Designing a minibinder against a plant RNA helicase

The target is an RNA helicase from Viridiplantae, possibly a single domain of it: MLEFRRSLPAYKERDALLKAIAENQVVVVSGETGCGKTTQLPQYILESEIEAARGATCSIICTQPRKISAISVSERVAAERGENPGESVGYKVRLEGIKGRDTRLLFCTTGILLRRLLVDRDLNGVSHVIVDEIHERGMNEDFLLIVLKDLLPRRPDLRLILMSATLNAELFSNYFSGAPTFHIPVSL

The starting binder is: DDDDDDDDDDDDPAELLRLFVEYFGQFLESRRRNGGADSKEFKERMSSFMRVFRRIMEELRRQ

Here is the predicted structure of the unmutated complex.
């Protein structure tokens, strides 16, 4: 479990990724499928916040464009942590979800977060938002980025991480005022 | 094969349009309440909303 996580390309970049997120409100992360960004970066953030004694205020939402991805990634992450879904890691999709009072990492579909933002406009209590698969340019994801751009000035403590499977992260960096881009290479 | 029962979180463009109208209304109300934004920033935000709106309307036309 821990050995497998440390074998992923994302692990070599762990400290640099966490530093970039700490120093910038918005970061764009790119890396090919299988580099570990989707399963590992949310865990690195959670673990780092716990280590810094901010675990009680850590709340991470990671959006997936598809229901099956939100469910499967949450199950994978829970298993990597030696847990069942609904403990520290959960998911929420339309019509179903598993989360508990101690859930700090929530995988959900993009539409779930969009609907939440209509009633919880400031996203109170959330410390990090990760938008995965932004290279697909889905309607929900493009819409979510518009909504989040309006939110960020009201929430200077909120961190936004955009994740892409392609190197073409420049569009999203430009949209967020030149947000730094970080690429996870597949080989050392 | 069968109809796709595994819709990825309800990509129904009619529902997405309803969400868009609600959020866009909130955006306009916020701008009115807080005074005028920089006209360049306002134009850029409006352009972004209109791109999403056009995509939603295009998808509705395909249905």
């Amino acid at each position: 479990m821990l050995e497998f996580r440390r074998s992923l390309p994302a692990y070599k970049e762990r400290d640099a990724l966490l530093k970039a997120i700490a120093e910038n409100q918005v970061v764009v992360v790119s890396g090919e499928t299988g580099c570990g960004k989707t399963t590992q970066l949310p865990q690195y953030i959670l673990e780092s916040e716990i280590e810094a004694a901010r675990g009680a205020t850590c709340s991470i939402i990671c959006t997936q464009p598809r229901k099956i991805s939100a469910i499967s990634v949450s199950e994978r992450v829970a298993a990597e942590r030696g847990e069942n879904p609904g403990e520290s890691v959960g998911y929420k999709v339309r019509l179903e979800g598993i989360k508990g009072r101690d859930t700090r990492l929530l995988f959900c579909t993009t539409g779930i977060l969009l609907r939440r933002l209509l009633v919880d406009r400031d996203l109170n209590g959330v410390s990090h938002v990760i938008v995965d698969e932004i290279h697909e340019r889905g309607m929900n994801e493009d819409f979510l980025l518009i909504v989040l751009k309006d939110l960020l000035p009201r929430r200077p403590d909120l961190r936004l991480i955009l994740m892409s499977a392609t190197l073409n992260a420049e569009l999203f960096s430009n949209y967020f005022s030149g947000a730094p881009t970080f690429h996870i290479p597949v080989s050392l | 094969d069968d109809d796709d029962d595994d819709d990825d979180d309800d990509d129904d463009p009619a529902e997405l349009l309803r969400l868009f109208v609600e959020y866009f209304g909130q955006f306009l109300e916020s701008r009115r309440r807080n005074g005028g934004a920089d006209s360049k920033e306002f134009k850029e935000r409006m352009s972004s909303f209109m791109r999403v709106f056009r995509r939603i309307m295009e998808e509705l036309r395909r249905q």

All structures and changes in binding described here are predicted by computation, not measured.

The first round changes the binder from V to S at position 52 and R to Y at position 55, and is predicted to weaken binding. In the binder's second helix, V52 rests on target D142, F143 and I146, while R55 forms a salt bridge with target D142. The variant cannot be placed reliably, perhaps because it gives up both nonpolar packing and a charge pair. The starting design remains the incumbent, the best so far.

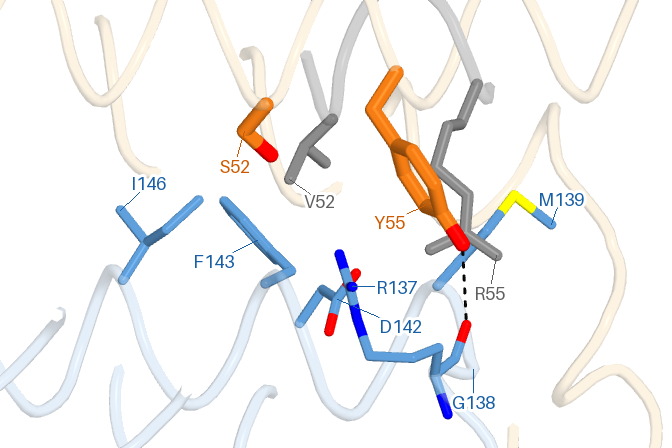
V to S at position 52 and R to Y at position 55 near target D142, F143 and I146, with old side chains gray, new ones orange and target residues blue. The close-ups each come from a single predicted structure, whose polar contacts are dashed; the text follows the consensus of the predictions, so the two can differ.

Next come D to N at position 10 and L to S at position 16. This design is predicted to bind more tightly. In the binder's leading loop, D10 only grazes target R115, whereas N10 hydrogen bonds to target N140, E141 and the backbone of P65. In the first helix, S16 trades leucine's packing on target M139, N140 and F143 for a hydrogen bond to N140. This patch seems to suit neutral polar groups, and both substitutions carry forward.

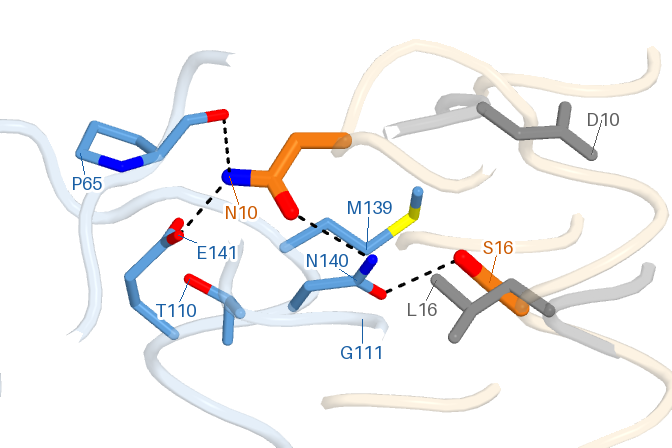
D to N at position 10 and L to S at position 16 near target P65, N140 and E141, with the old binder overlaid on the new pose.

Round three, E to K at position 15 and S to M at position 16, is predicted to impair binding severely. No dependable complex emerges. Lysine puts a positive charge where binder E15 paired with target R115, and methionine lacks the hydroxyl suited to target N140, so either could be responsible.

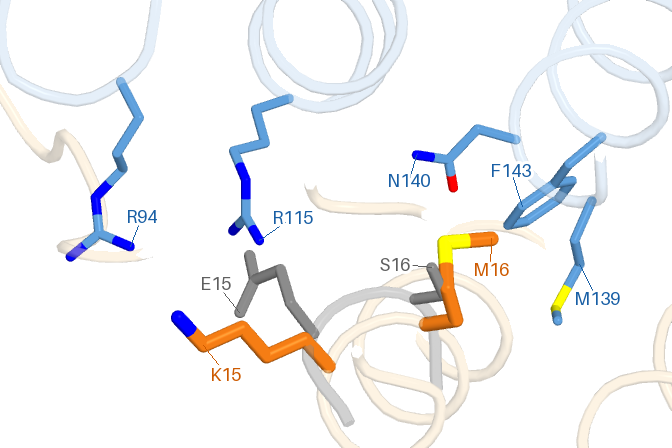
E to K at position 15 and S to M at position 16 near target R115 and N140.

With D to K at position 8 and E to Q at position 59, the design is predicted to bind more weakly. Binder position 8 loses a marginal touch on target T109, and position 59 stays at the fringe of target M139. The cost may be indirect, since binder N10 loses its packing on target P65 and its hydrogen bond to target E141.

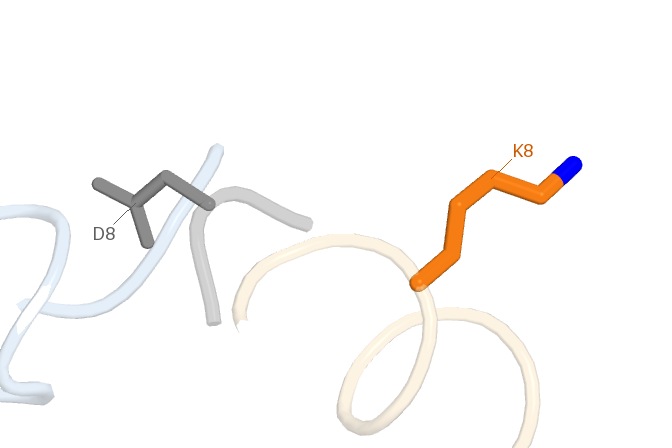
D to K at position 8, with the old binder overlaid on the new pose and no target residue near enough to draw.

Round five makes N to D at position 10 and Y to S at position 23, which are predicted to weaken binding. Binder D10 moves to target T109 and G111, leaving the asparagine's hydrogen bonds behind. Binder Y23 lies against target L114, L117, L118, F143 and V147 and hydrogen bonds to the backbone there, while the small serine reaches only F143. Both losses plausibly contribute.

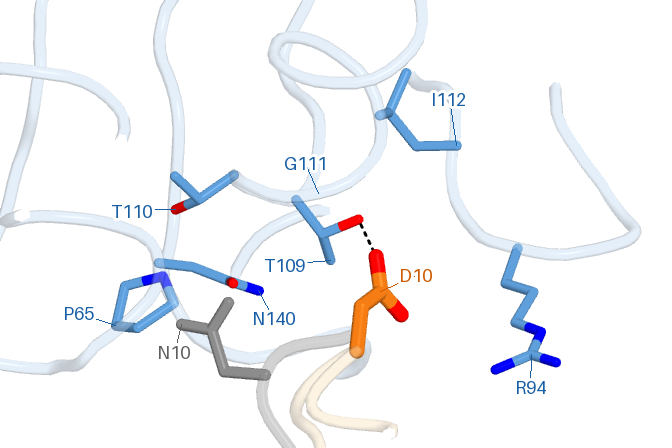
N to D at position 10 near target P65, T109, G111 and N140.

Round six makes Q to I at position 26 and V to L at position 52, which are predicted to strengthen binding greatly. The target partners stay the same: R121 for position 26, and F143 and I146 for position 52. Leucine may fill its hydrophobic site better, and isoleucine may suit the arginine's aliphatic stem, but the contacts alone do not explain so large a gain. This design becomes the incumbent.

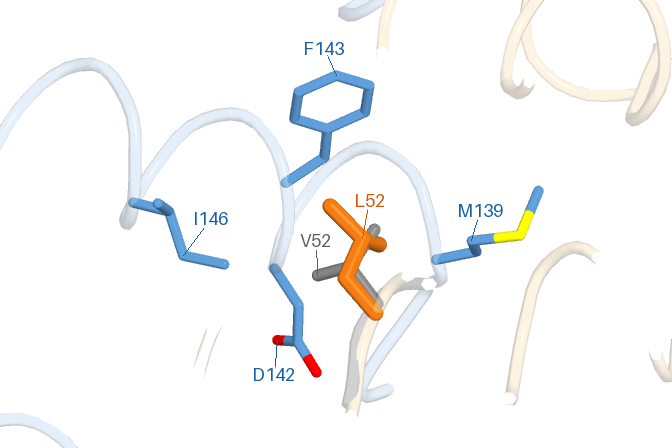
V to L at position 52 near target F143 and I146.

Combining Y to S at position 23 with I to Q at position 26 gives a design predicted to bind far more weakly. Binder S23 again keeps only target F143. Binder Q26 gains a hydrogen bond to the backbone of target L118, apparently too little to offset the lost nonpolar surface.

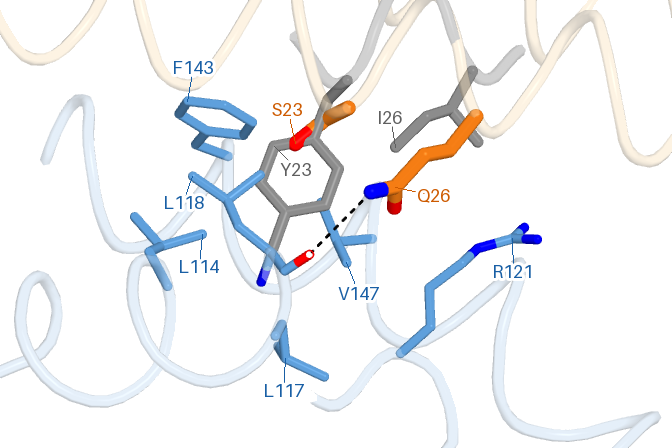
Y to S at position 23 and I to Q at position 26 near target L118, R121 and F143.

In round eight, E to N at position 15 and R to L at position 55 are predicted to impair binding sharply. The variant has no trustworthy placement. Neutral side chains cannot keep the salt bridges to target R115 and D142, which suggests that one or both help anchor the binder.

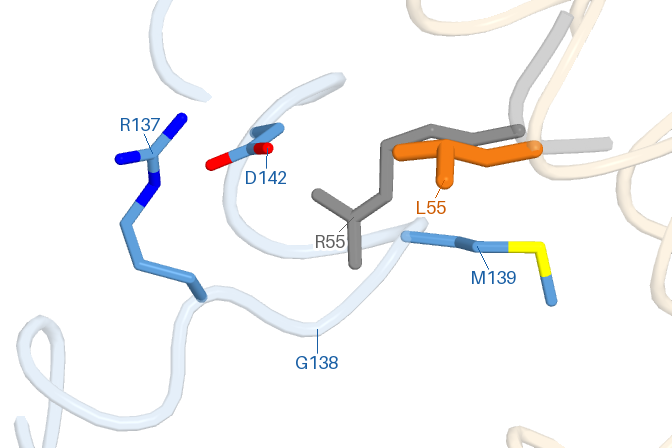
R to L at position 55 near target R137, M139 and D142.

Round nine pairs Y to S at position 23 with R to D at position 45, and is predicted to weaken binding greatly. How this binder sits is uncertain. Besides removing the tyrosine ring, it replaces the salt bridge partner of target D150 with a like charge, which probably repels it.

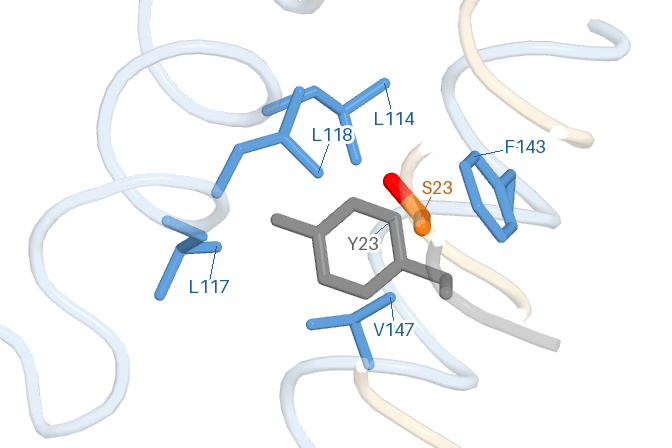
Y to S at position 23 near target L114, L118, F143 and V147.

After E to R at position 15 and I to V at position 26, the design is predicted to bind more weakly. Binder R15 gives up the bridge to target R115 and approaches the positive target R94, while V26 still touches target R121. Charge mismatch is a likely cause, though binder N10 also loses hydrogen bonds to the target backbone.

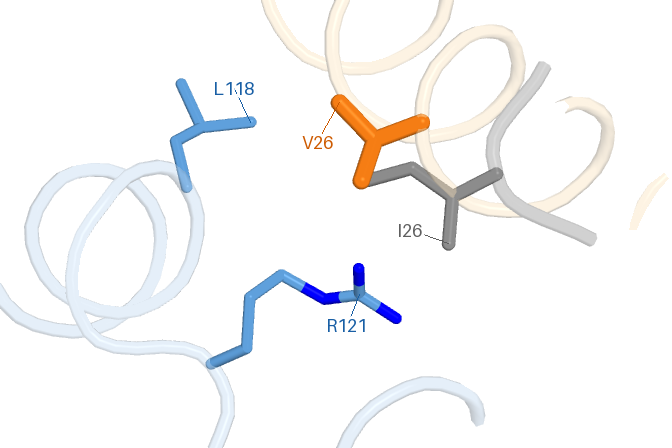
I to V at position 26 near target L118 and R121.

Round eleven brings D to E at position 7 and L to F at position 19, and is predicted to impair binding heavily. Binder E7 reaches target K67. Binder F19 keeps target L114, R115 and F143 but loses L118, and the hydrogen bond from binder S16 to target N140 disappears. The rigid ring may fit poorly where leucine sat.

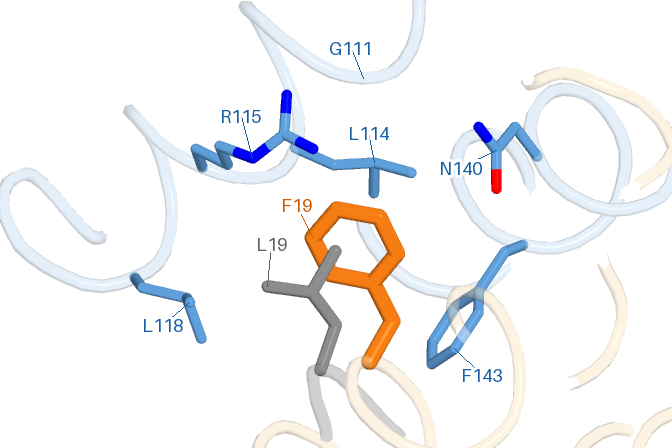
L to F at position 19 near target L114, R115, L118 and F143.

Substituting D to Y at position 3 and I to T at position 26 is predicted to weaken binding greatly. Binder position 3 has no lasting target contact in either form, T26 still meets target R121, and binder D9 stops packing against target R94. Threonine's polarity may be unwelcome, but these contacts leave the size of the drop unexplained.

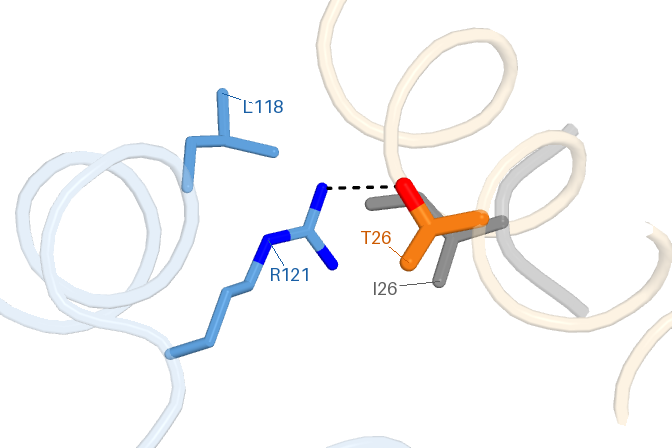
I to T at position 26 near target L118 and R121.

Round thirteen, F to L at position 49 and L to F at position 52, is predicted to leave binding about the same. Binder L49 keeps target I146, and F52 adds target M139 to F143 and I146, while contacts elsewhere are both gained and lost. The patch seems tolerant of this hydrophobic swap. The incumbent stays.

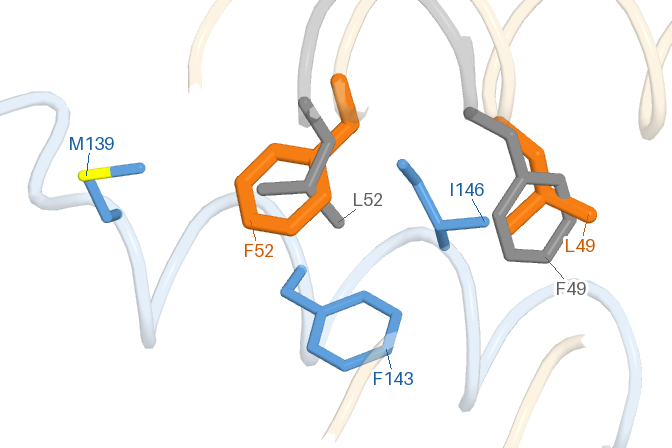
F to L at position 49 and L to F at position 52 near target M139, F143 and I146.

With L to A at position 19 and S to G at position 48, the design is predicted to bind much more weakly. It finds no convincing position on the target. Alanine probably cannot span target L114, R115, L118 and F143 as leucine does, and glycine removes a side chain from beside target I146 and may loosen the binder's helix.

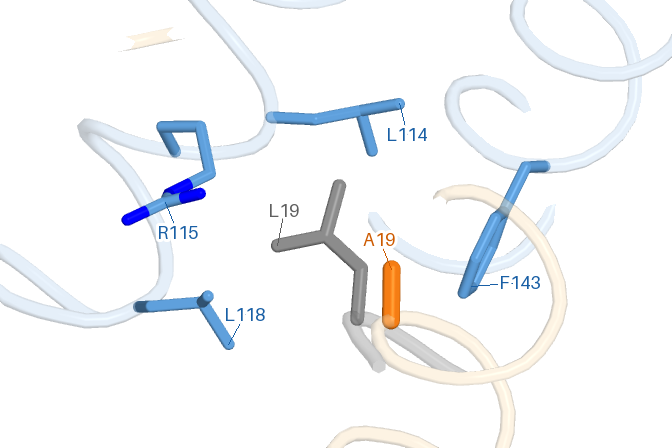
L to A at position 19 near target L114, R115, L118 and F143.

In round fifteen, F to A at position 20 and R to I at position 45 are predicted to improve binding. Binder A20 still touches target F143, and I45 exchanges the salt bridge with target D150 for packing against K149 and D150. That aspartate gains a hydrogen bond from binder Y23 and contact with binder F27. The smaller side chains may let the helices settle differently, and both enter the incumbent.

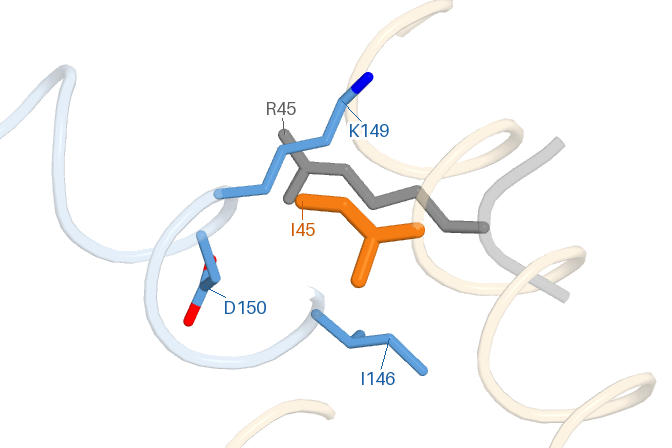
R to I at position 45 near target I146, K149 and D150.

Round sixteen tries L to K at position 19 and I to M at position 26. The pair is predicted to weaken binding. Binder K19 lies against target L118 and F143 but brings its charge close to target R115, a likely repulsion. Binder M26 meets target L118 instead of R121. Neither substitution is kept.

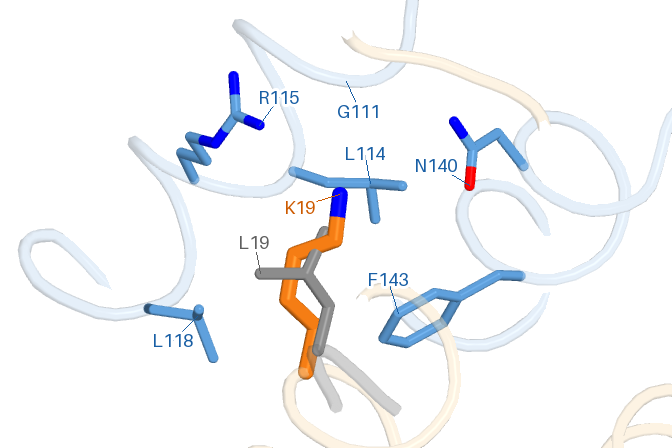
L to K at position 19 near target R115, L118 and F143.

The best design overall comes from round fifteen and is predicted to bind far more tightly than the start. It carries N10, S16, A20, I26, I45 and L52: DDDDDDDDDNDDPAESLRLAVEYFGIFLESRRRNGGADSKEFKEIMSSFMRLFRRIMEELRRQ

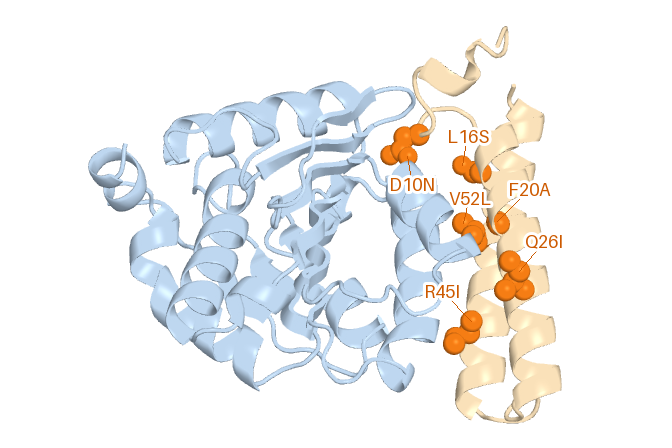
The final complex, with the target pale blue, the binder pale orange and side chains that differ from the start as orange spheres.

The predictions favor a hydrophobic center over target L118, F143, I146 and V147, ringed by matched polar contacts, although paired substitutions make each positional preference an inference. On the binder, they favor leucine at 19, tyrosine at 23, isoleucine at 26 against target R121, and sizable nonpolar side chains at 49 and 52. Alanine at 20 together with isoleucine at 45 is preferred to the larger originals.

Around that center, they favor binder N10 and S16 for hydrogen bonds to target N140, glutamate at 15 for target R115, and arginine at 55 for target D142. They disfavor positive charge at binder positions 15 and 19, aspartate at 10 or 45, alanine or phenylalanine at 19, and polar replacements such as serine at 23 or 52 and threonine or glutamine at 26.